# What a Cupin Surface Asks of a Nanobody

The nanobody in this post covers a mostly greasy patch on its target, a cupin domain-containing protein from Pseudomonadota. One side of the patch is a loop running from P27 to P32, with F35 and F36 close by. The middle is strand surface around V42, P44, L45 and F46, next to P47. The far side is a stretch from H132 to L139, where K134 and E137 bring charge. Cupins are known for their compact beta-barrel fold.

Everything here is computed: both the structures and the verdicts on binding come from modelled complexes, not from laboratory measurements. Whether any of these designs really binds is unknown.

Target sequence: MNTTLSDTSAVADGLPHTTMTRAGTQPSMAGPSGFFTRLVRVDPLFPANENINASGAYVTFEPGARSAWHTHPCGQHLVVTSGVGLTQEWGKPVQEIRPGDVIWCPPGVKHWHGAAPGTAMTHLAITGTTAHGKNVEWLEKVSDEQYNAR

Starting nanobody sequence: QVQLQESGGGLVQAGGSLRLSCAASGGTFKFTVEGWFRQAPGKEREFVAASYFNNILLYYADSVRGRFTISRDNAKNTVYLEMNSLKPEDTAVYYCAASRKASDGGEQDSTLDFWGQGTQVTVSS

Backbone model:
Amino acid sequence: MNTTLSDTSAVADGLPHTTMTRAGTQPSMAGPSGFFTRLVRVDPLFPANENINASGAYVTFEPGARSAWHTHPCGQHLVVTSGVGLTQEWGKPVQEIRPGDVIWCPPGVKHWHGAAPGTAMTHLAITGTTAHGKNVEWLEKVSDEQYNAR
Amino acid sequence: QVQLQESGGGLVQAGGSLRLSCAASGGTFKFTVEGWFRQAPGKEREFVAASYFNNILLYYADSVRGRFTISRDNAKNTVYLEMNSLKPEDTAVYYCAASRKASDGGEQDSTLDFWGQGTQVTVSS
Repeated sequence: MNTTLSDTSAVADGLPHTTMTRAGTQPSMAGPSGFFTRLVRVDPLFPANENINASGAYVTFEPGARSAWHTHPCGQHLVVTSGVGLTQEWGKPVQEIRPGDVIWCPPGVKHWHGAAPGTAMTHLAITGTTAHGKNVEWLEKVSDEQYNAR
Repeated sequence: QVQLQESGGGLVQAGGSLRLSCAASGGTFKFTVEGWFRQAPGKEREFVAASYFNNILLYYADSVRGRFTISRDNAKNTVYLEMNSLKPEDTAVYYCAASRKASDGGEQDSTLDFWGQGTQVTVSS
């Protein structure tokens, strides 16, 4: 019986290969109520790895929904994909964000993001990660007064 | 059967630090949810921290916000809880828990499939 030579396709298992995660095959989750106001849906995309030290997820906010105030030790990019959103840096006015906008949240900057009052919003979040795996510091919730300040 | 084992507990003075470890053995190590819970004497077990999808999403209870960090060493298949600025009210038995299923309630203990035996953390004043 000659089995060793015919199984050479399995030898490539020691080499890197591309992978594909099909849309709709990863479970989604509701954003925990301790860190979001109103309804938020989080759809994971990819974890950080040793070469690209950032994770990715889509986050969908129902009208009026938003994150708590927070910071990212290694920063975060947001790319709005649908709807009308709002973002605010601590000490600055609320800003409207729209599909195609790219927001860079530098390390240590206290901010929040969410949907406008009348429409849902979805953004891609690409979040940097420390060498020890930390990517966020959650702070207090955004009050209705803060959310509605214009 | 998958087994989770905590280590790293002990006695520490207020303001001190500890790192808890949770090692998985006996089965599949791909968990979608990994978390830490704690139970003080006479109290219900409460959520401390969770990591979803290998650190894509991280969550912490208000009581530990800014002081505790959940992390993972993928090479060792080990989850950690870094505890800094410890307070006497952090005294509890700490449990790691995990699930292979995604869950909207990873911060609730009823949704997690695998649990460790617990490790005691005592913070003296």

Residues are numbered straight along each chain, so nanobody positions may differ from standard antibody schemes.

In the starting model, CDR2 does most of the work. The binder's Y52 and L57 meet the target's M29, F53 and I56 reach P44, and Y59 sits against P32, F35 and W138. CDR3 adds A102 on P27, E107 on P32, and D104 in a salt bridge with R41. The starting design is the first incumbent. Each candidate mutates the current incumbent and replaces it only if the predicted binding is better.

## F31I with G106F

The first candidate changes one residue in CDR1 and one in CDR3. Neither the binder's F31 nor its G106 has a steady contact with the target, so both mutations test positions at the edge of the interface.

Bottom line on F31I with G106F: predicted binding is essentially unaffected, and the incumbent stays. I31 and F106 also find no steady partner on the target, which probably explains why so little changes.

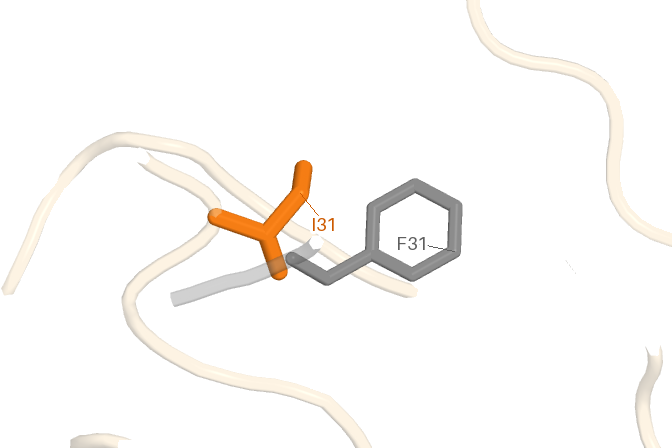
Close-up of F31I, with the old side chain in gray and the new one in orange; no target residue, which would be blue, is close enough to be drawn. Dashes in these pictures mark polar contacts in a single prediction; the description keeps to bonds found in a majority of the models.

## I56W with L58S

Both mutations fall in CDR2. The binder's I56 nestles against P44, F46, P47 and S55 of the target. L58 lies against K134 and N135, and its backbone hydrogen-bonds to W138.

The model says I56W with L58S weakens the interface with the target, so the incumbent stays. The new side chains have no reliable modelled placement, so their contacts can't be read. One plausible reason is that tryptophan is much bulkier than the isoleucine it replaces, though L58S may share the blame.

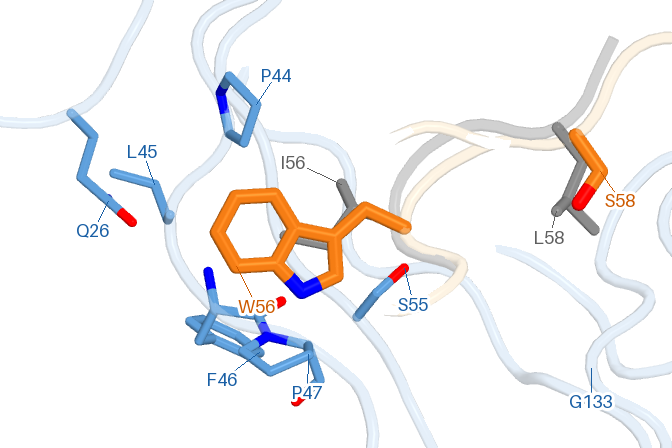
Close-up of I56W and L58S, with target residues including P44, F46, P47 and S55.

## F31I, T32Y, A102P and G106F

This candidate revisits F31I and G106F and adds T32Y in CDR1 and A102P in CDR3. In the incumbent, T32 has no steady target contact, while A102 touches P27.

When the four mutations are modelled together, the complex with the target is predicted to be stabilized, and this candidate becomes the incumbent. Y32 now rests on P27, and P102 keeps the contact with P27 that alanine had. I31 and F106 still lack steady partners. Since those two made little difference as a pair, the gain appears to depend on adding T32Y and A102P, probably through more nonpolar surface around P27. The model doesn't separate one from the other.

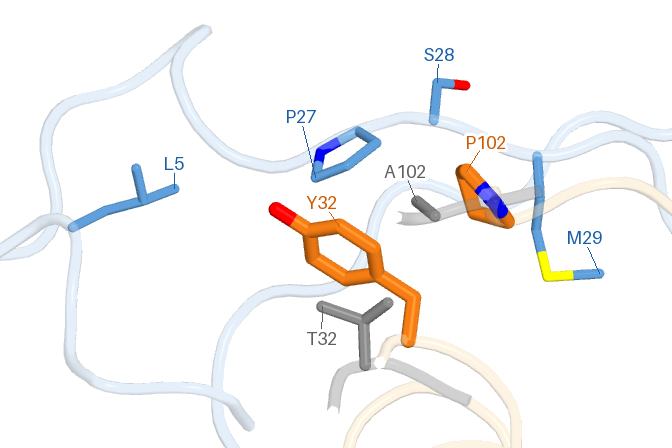
Close-up of A102P and T32Y, with target residues L5, P27, S28 and M29.

## L57M with G105D

L57 in CDR2 touches M29 and V42 of the target. G105 in CDR3 has no steady contact.

Bottom line on L57M with G105D: improved predicted binding, so both mutations are carried forward. M57 keeps V42 but gives up M29, D105 only grazes S33, and the unchanged Y59 gains F36. These modest shifts don't clearly explain the improvement, and the two mutations can't be told apart.

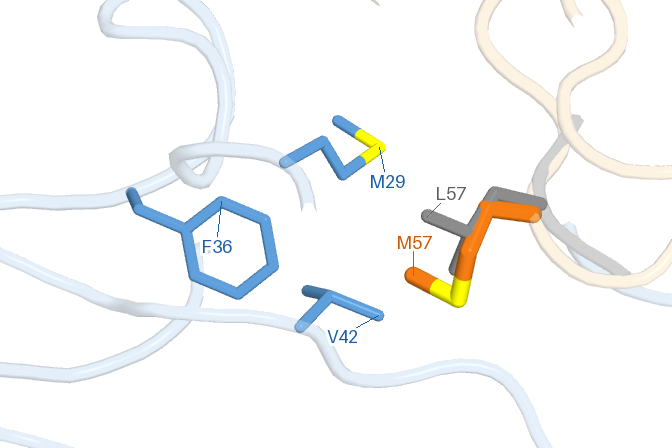
Close-up of L57M, with target residues M29, F36 and V42.

## T28R with N54L

T28, in CDR1, makes no steady contact with the target. N54, in CDR2, lies against P47.

The model says T28R with N54L weakens the interface with the target, and the incumbent stays. R28 still finds no steady partner, and L54 remains on P47. Nearby, the side chain of N55 gains a hydrogen bond to the backbone of G133, L58 gains V136, and R65 swaps E137 for W138. On paper that is hardly a loss, so the contacts don't explain the result.

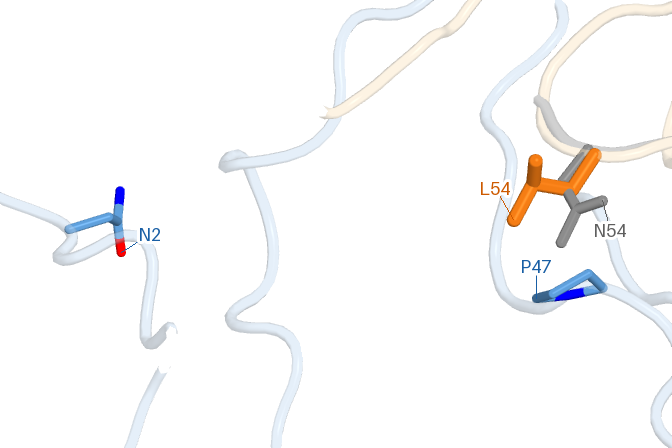
Close-up of N54L, with target residues N2 and P47.

## Y32G with F53L

Here the candidate alters two aromatic residues. The binder's Y32 rests on P27, and F53 spans P27, M29 and P44.

When Y32G and F53L are modelled together, the complex is predicted to be strongly destabilized, and the incumbent stays. Neither new residue can be placed with confidence. Glycine has no side chain to offer P27, and leucine lacks phenylalanine's ring, so lost aromatic surface is a reasonable suspect. How much each mutation contributes is unknown.

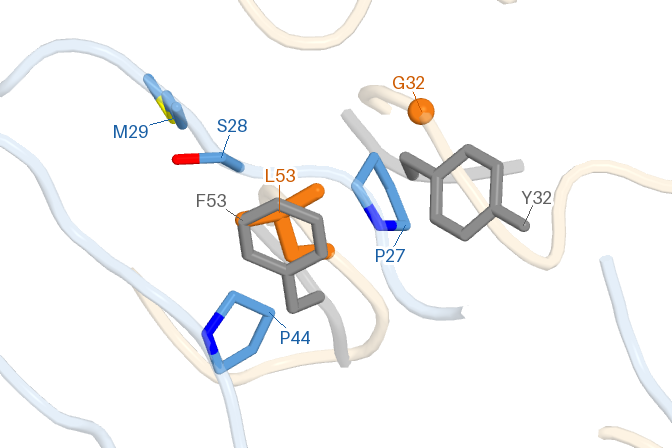
Close-up of F53L and Y32G, with target residues P27, S28, M29 and P44.

## Y59R with D104S

Y59 is a hub of the incumbent's CDR2, touching M29, P32, F35, F36 and W138 on the target. D104, in CDR3, now makes only slight contact with A30 and P32; its earlier salt bridge with R41 is no longer seen.

Bottom line on Y59R with D104S: far poorer predicted binding. The incumbent stays, and the model gives no trustworthy position for R59 or S104. A likely reason is the loss of an aromatic ring from a pocket of nonpolar and aromatic target residues, although this candidate alone can't rule out a part for D104S.

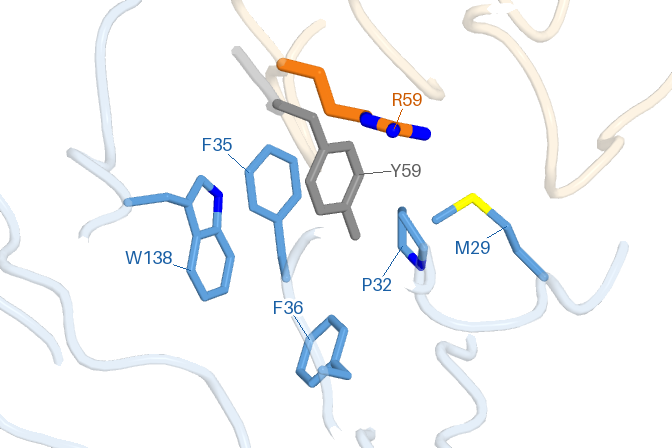
Close-up of Y59R, with target residues M29, P32, F35, F36 and W138.

## Y32I, I56F, Y59L and D104W

This candidate changes four contact positions at once. Y32 touches P27. I56 sits among P44, F46, P47 and S55, and its backbone hydrogen-bonds to N135. Y59 holds its group of M29, P32, F35, F36 and W138, and D104 lightly meets A30 and P32.

The model says this combination greatly weakens the interface with the target, so the incumbent stays. None of the four new residues has a dependable placement. L59 is nonpolar but has no ring, so loss of aromatic character may again matter, but with four mutations together the cause remains open.

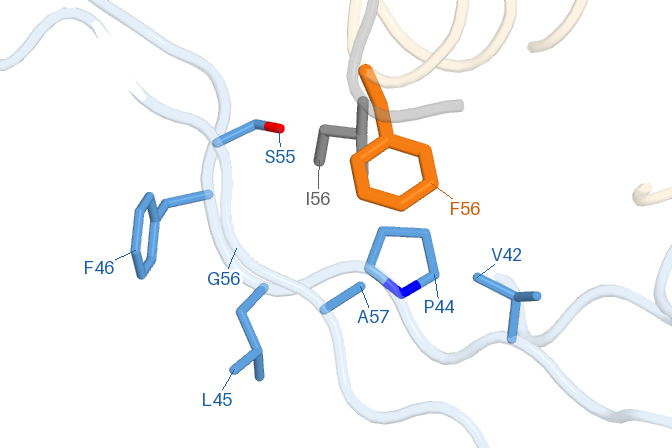
Close-up of I56F, with target residues including V42, P44, F46 and S55.

## T28V, Y52L, L58N and P102K

T28 has no steady contact with the target. Y52 touches M29, L58 lies on K134 and N135 with its backbone bonded to W138, and P102 meets P27 and M29.

When these four mutations are modelled together, the complex is predicted to be strongly destabilized. The incumbent stays, and the new contacts are too uncertain to describe. P102K may be part of the problem, since it puts a positive charge beside nonpolar P27 and M29, but no single mutation can be held responsible.

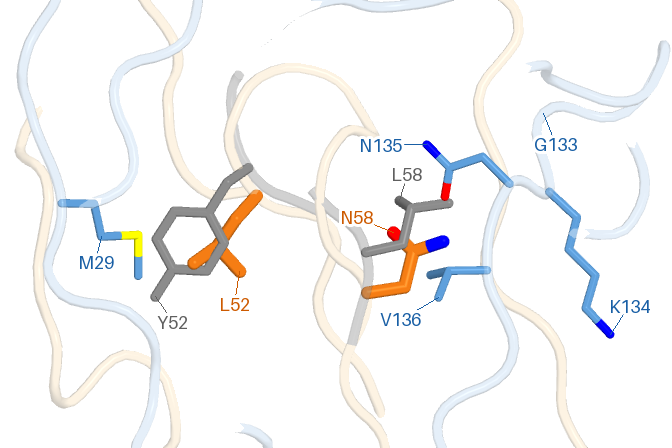
Close-up of L58N and Y52L, with target residues M29, G133, K134, N135 and V136.

## Y59K with F106P

Y59 again faces M29, P32, F35, F36 and W138. F106, which had no steady partner when it was introduced, now touches P32 and F35 in the incumbent.

Bottom line on Y59K with F106P: far poorer predicted binding, and the incumbent stays. Neither K59 nor P106 settles into a reliable modelled position. Both mutations remove an aromatic ring near P32 and F35, which probably hurts, but their effects can't be separated.

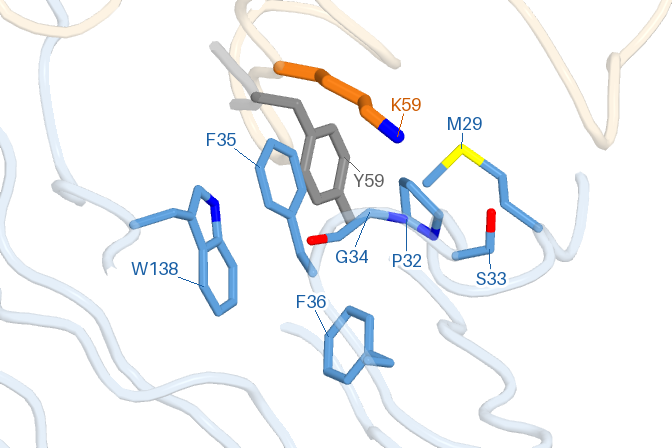
Close-up of Y59K, with target residues including M29, P32, F35, F36 and W138.

## Y52F with D104S

D104S returns, this time beside Y52F. The binder's Y52 touches M29, and D104 has only its slight contact with A30 and P32.

The model says Y52F with D104S strengthens the interface with the target, and the candidate becomes the incumbent. F52 stays on M29, S104 now sits firmly against A30 and P32, and F106 gains M29, while Y59 loses F36. Swapping a charge for a small neutral side chain beside A30 and P32 may help. The result also makes D104S a less likely culprit in the earlier pairing with Y59R.

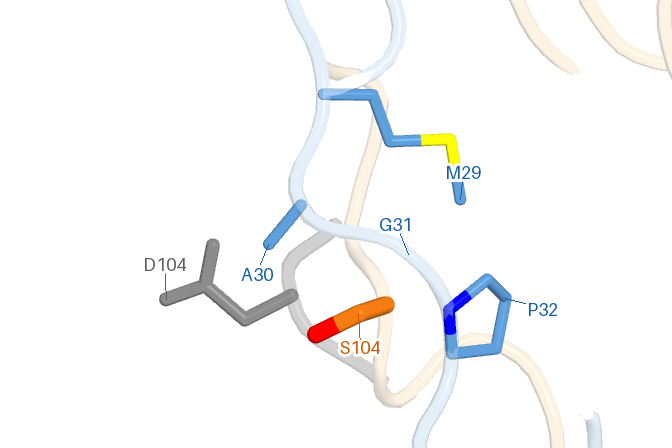
Close-up of D104S, with target residues M29, A30, G31 and P32.

## K30W with P102F

K30, in CDR1, has no steady target contact. P102, in CDR3, meets P27 and M29.

When K30W and P102F are modelled together, the complex is predicted to be strongly destabilized, and the incumbent stays. No confident contacts can be assigned to W30 or F102. Both newcomers are large, and phenylalanine may be too bulky where proline fits, but either mutation could be to blame.

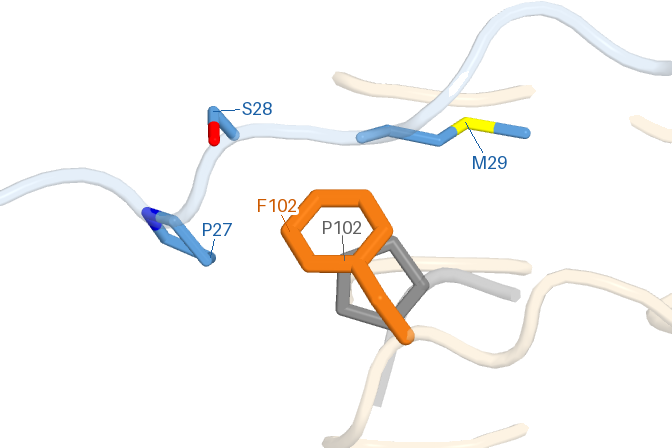
Close-up of P102F, with the variant laid onto the earlier design's pose and target residues P27, S28 and M29.

## K30R, N54K, N55G and L58T

K30 has no steady contact with the target, and N54 touches P47. N55 makes a backbone hydrogen bond to N135. L58 lies on K134 and N135, and its backbone bonds to W138.

Bottom line on K30R, N54K, N55G and L58T: predicted binding is about the same, and the incumbent stays. R30 remains without a steady partner, K54 keeps P47, and G55 and T58 keep their backbone hydrogen bonds. Only the side-chain contact of L58 with K134 and N135 disappears. The surviving backbone bonds may be why so little changes.

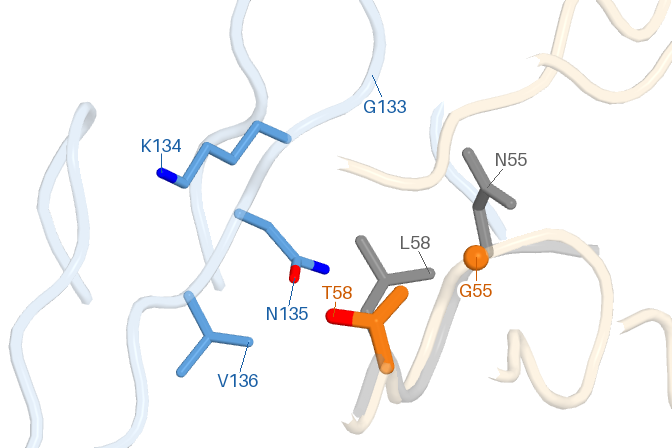
Close-up of L58T and N55G, with target residues G133, K134, N135 and V136.

## Y59V with S104N

Y59 now touches P32, F35 and W138. S104 sits against A30 and P32.

The model says Y59V with S104N greatly weakens the interface with the target, and the incumbent stays. V59 and N104 have no trustworthy placement. Valine is nonpolar but small and ringless, so it probably can't replace tyrosine's contacts; S104N may add to the damage.

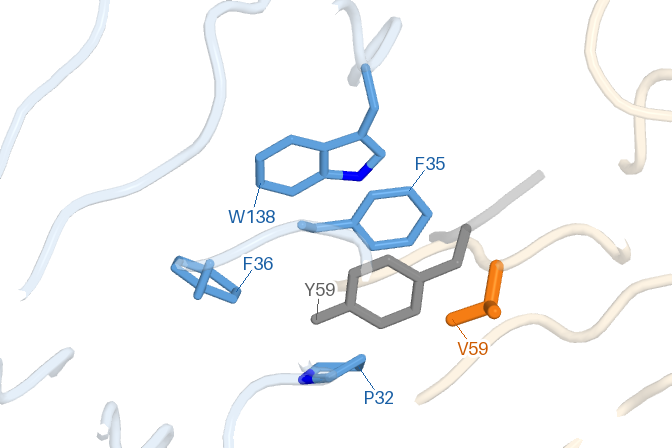
Close-up of Y59V, with target residues P32, F35, F36 and W138.

## Y32S with F53I

Y32 rests on P27, while F53 spans P27, M29 and P44.

When Y32S and F53I are modelled together, the complex is predicted to be strongly destabilized, so the incumbent stays. The model can't place either new side chain reliably. Both mutations again give up aromatic surface near P27, a likely but unproven cause.

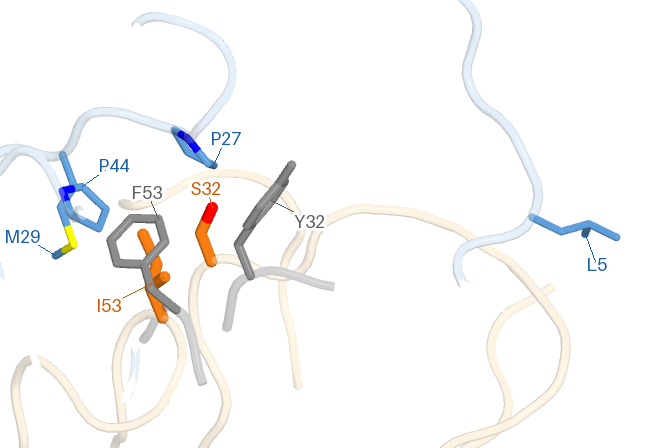
Close-up of F53I and Y32S, with target residues L5, P27, M29 and P44.

## The best design

The overall best is the Y52F with D104S candidate. Relative to the start it carries F31I, T32Y, Y52F, L57M, A102P, D104S, G105D and G106F. Its predicted binding is far better than the starting design's, with moderate confidence in the modelled interface.

Best nanobody sequence: QVQLQESGGGLVQAGGSLRLSCAASGGTFKIYVEGWFRQAPGKEREFVAASFFNNIMLYYADSVRGRFTISRDNAKNTVYLEMNSLKPEDTAVYYCAASRKPSSDFEQDSTLDFWGQGTQVTVSS

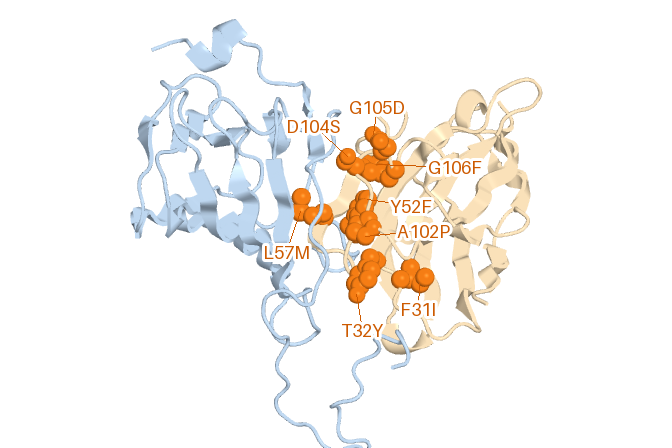
The whole complex, with the target in pale blue, the binder in pale orange, and the side chains that differ from the start shown as orange spheres.

## What this target wants from a binder

The predictions favor an aromatic, largely nonpolar face against the P27 to P32 loop and its neighbors. Position 59 gives the most consistent message: tyrosine suits the surface formed by P32, F35 and W138, and every candidate replacing it with arginine, lysine, leucine or valine fares far worse. Avoiding charge is not enough there; the ring itself seems to matter.

Around P27 and M29, the predictions favor tyrosine at 32, phenylalanine at 52 and 53, and proline at 102. Ringless replacements at 32, 52 and 53 appear only in losing candidates, as do lysine and phenylalanine at 102. These mutations always came in company, so each preference is a lead rather than a proven rule. Position 106 favors phenylalanine, which ends up against M29, P32 and F35.

Position 104 seems to suit a small neutral serine; tryptophan and asparagine there appear only in losing combinations. At 56, isoleucine fits among P44, F46 and P47, and larger aromatic residues are best avoided. Methionine at 57 keeps V42 covered.

The side facing K134 to L139 relies more on backbone hydrogen bonds, from positions 55, 56, 58 and 66, with R65 adding a salt bridge to E137. Side chains there can be more forgiving: glycine at 55 and threonine at 58 were tolerated together, though serine and asparagine at 58 appeared in weaker candidates. At 54, lysine was tolerated but leucine came with a loss that the contacts don't explain.

In short, the predictions favor keeping the rings, keeping the backbone bonds, and keeping charge and excess bulk away from the greasy loop.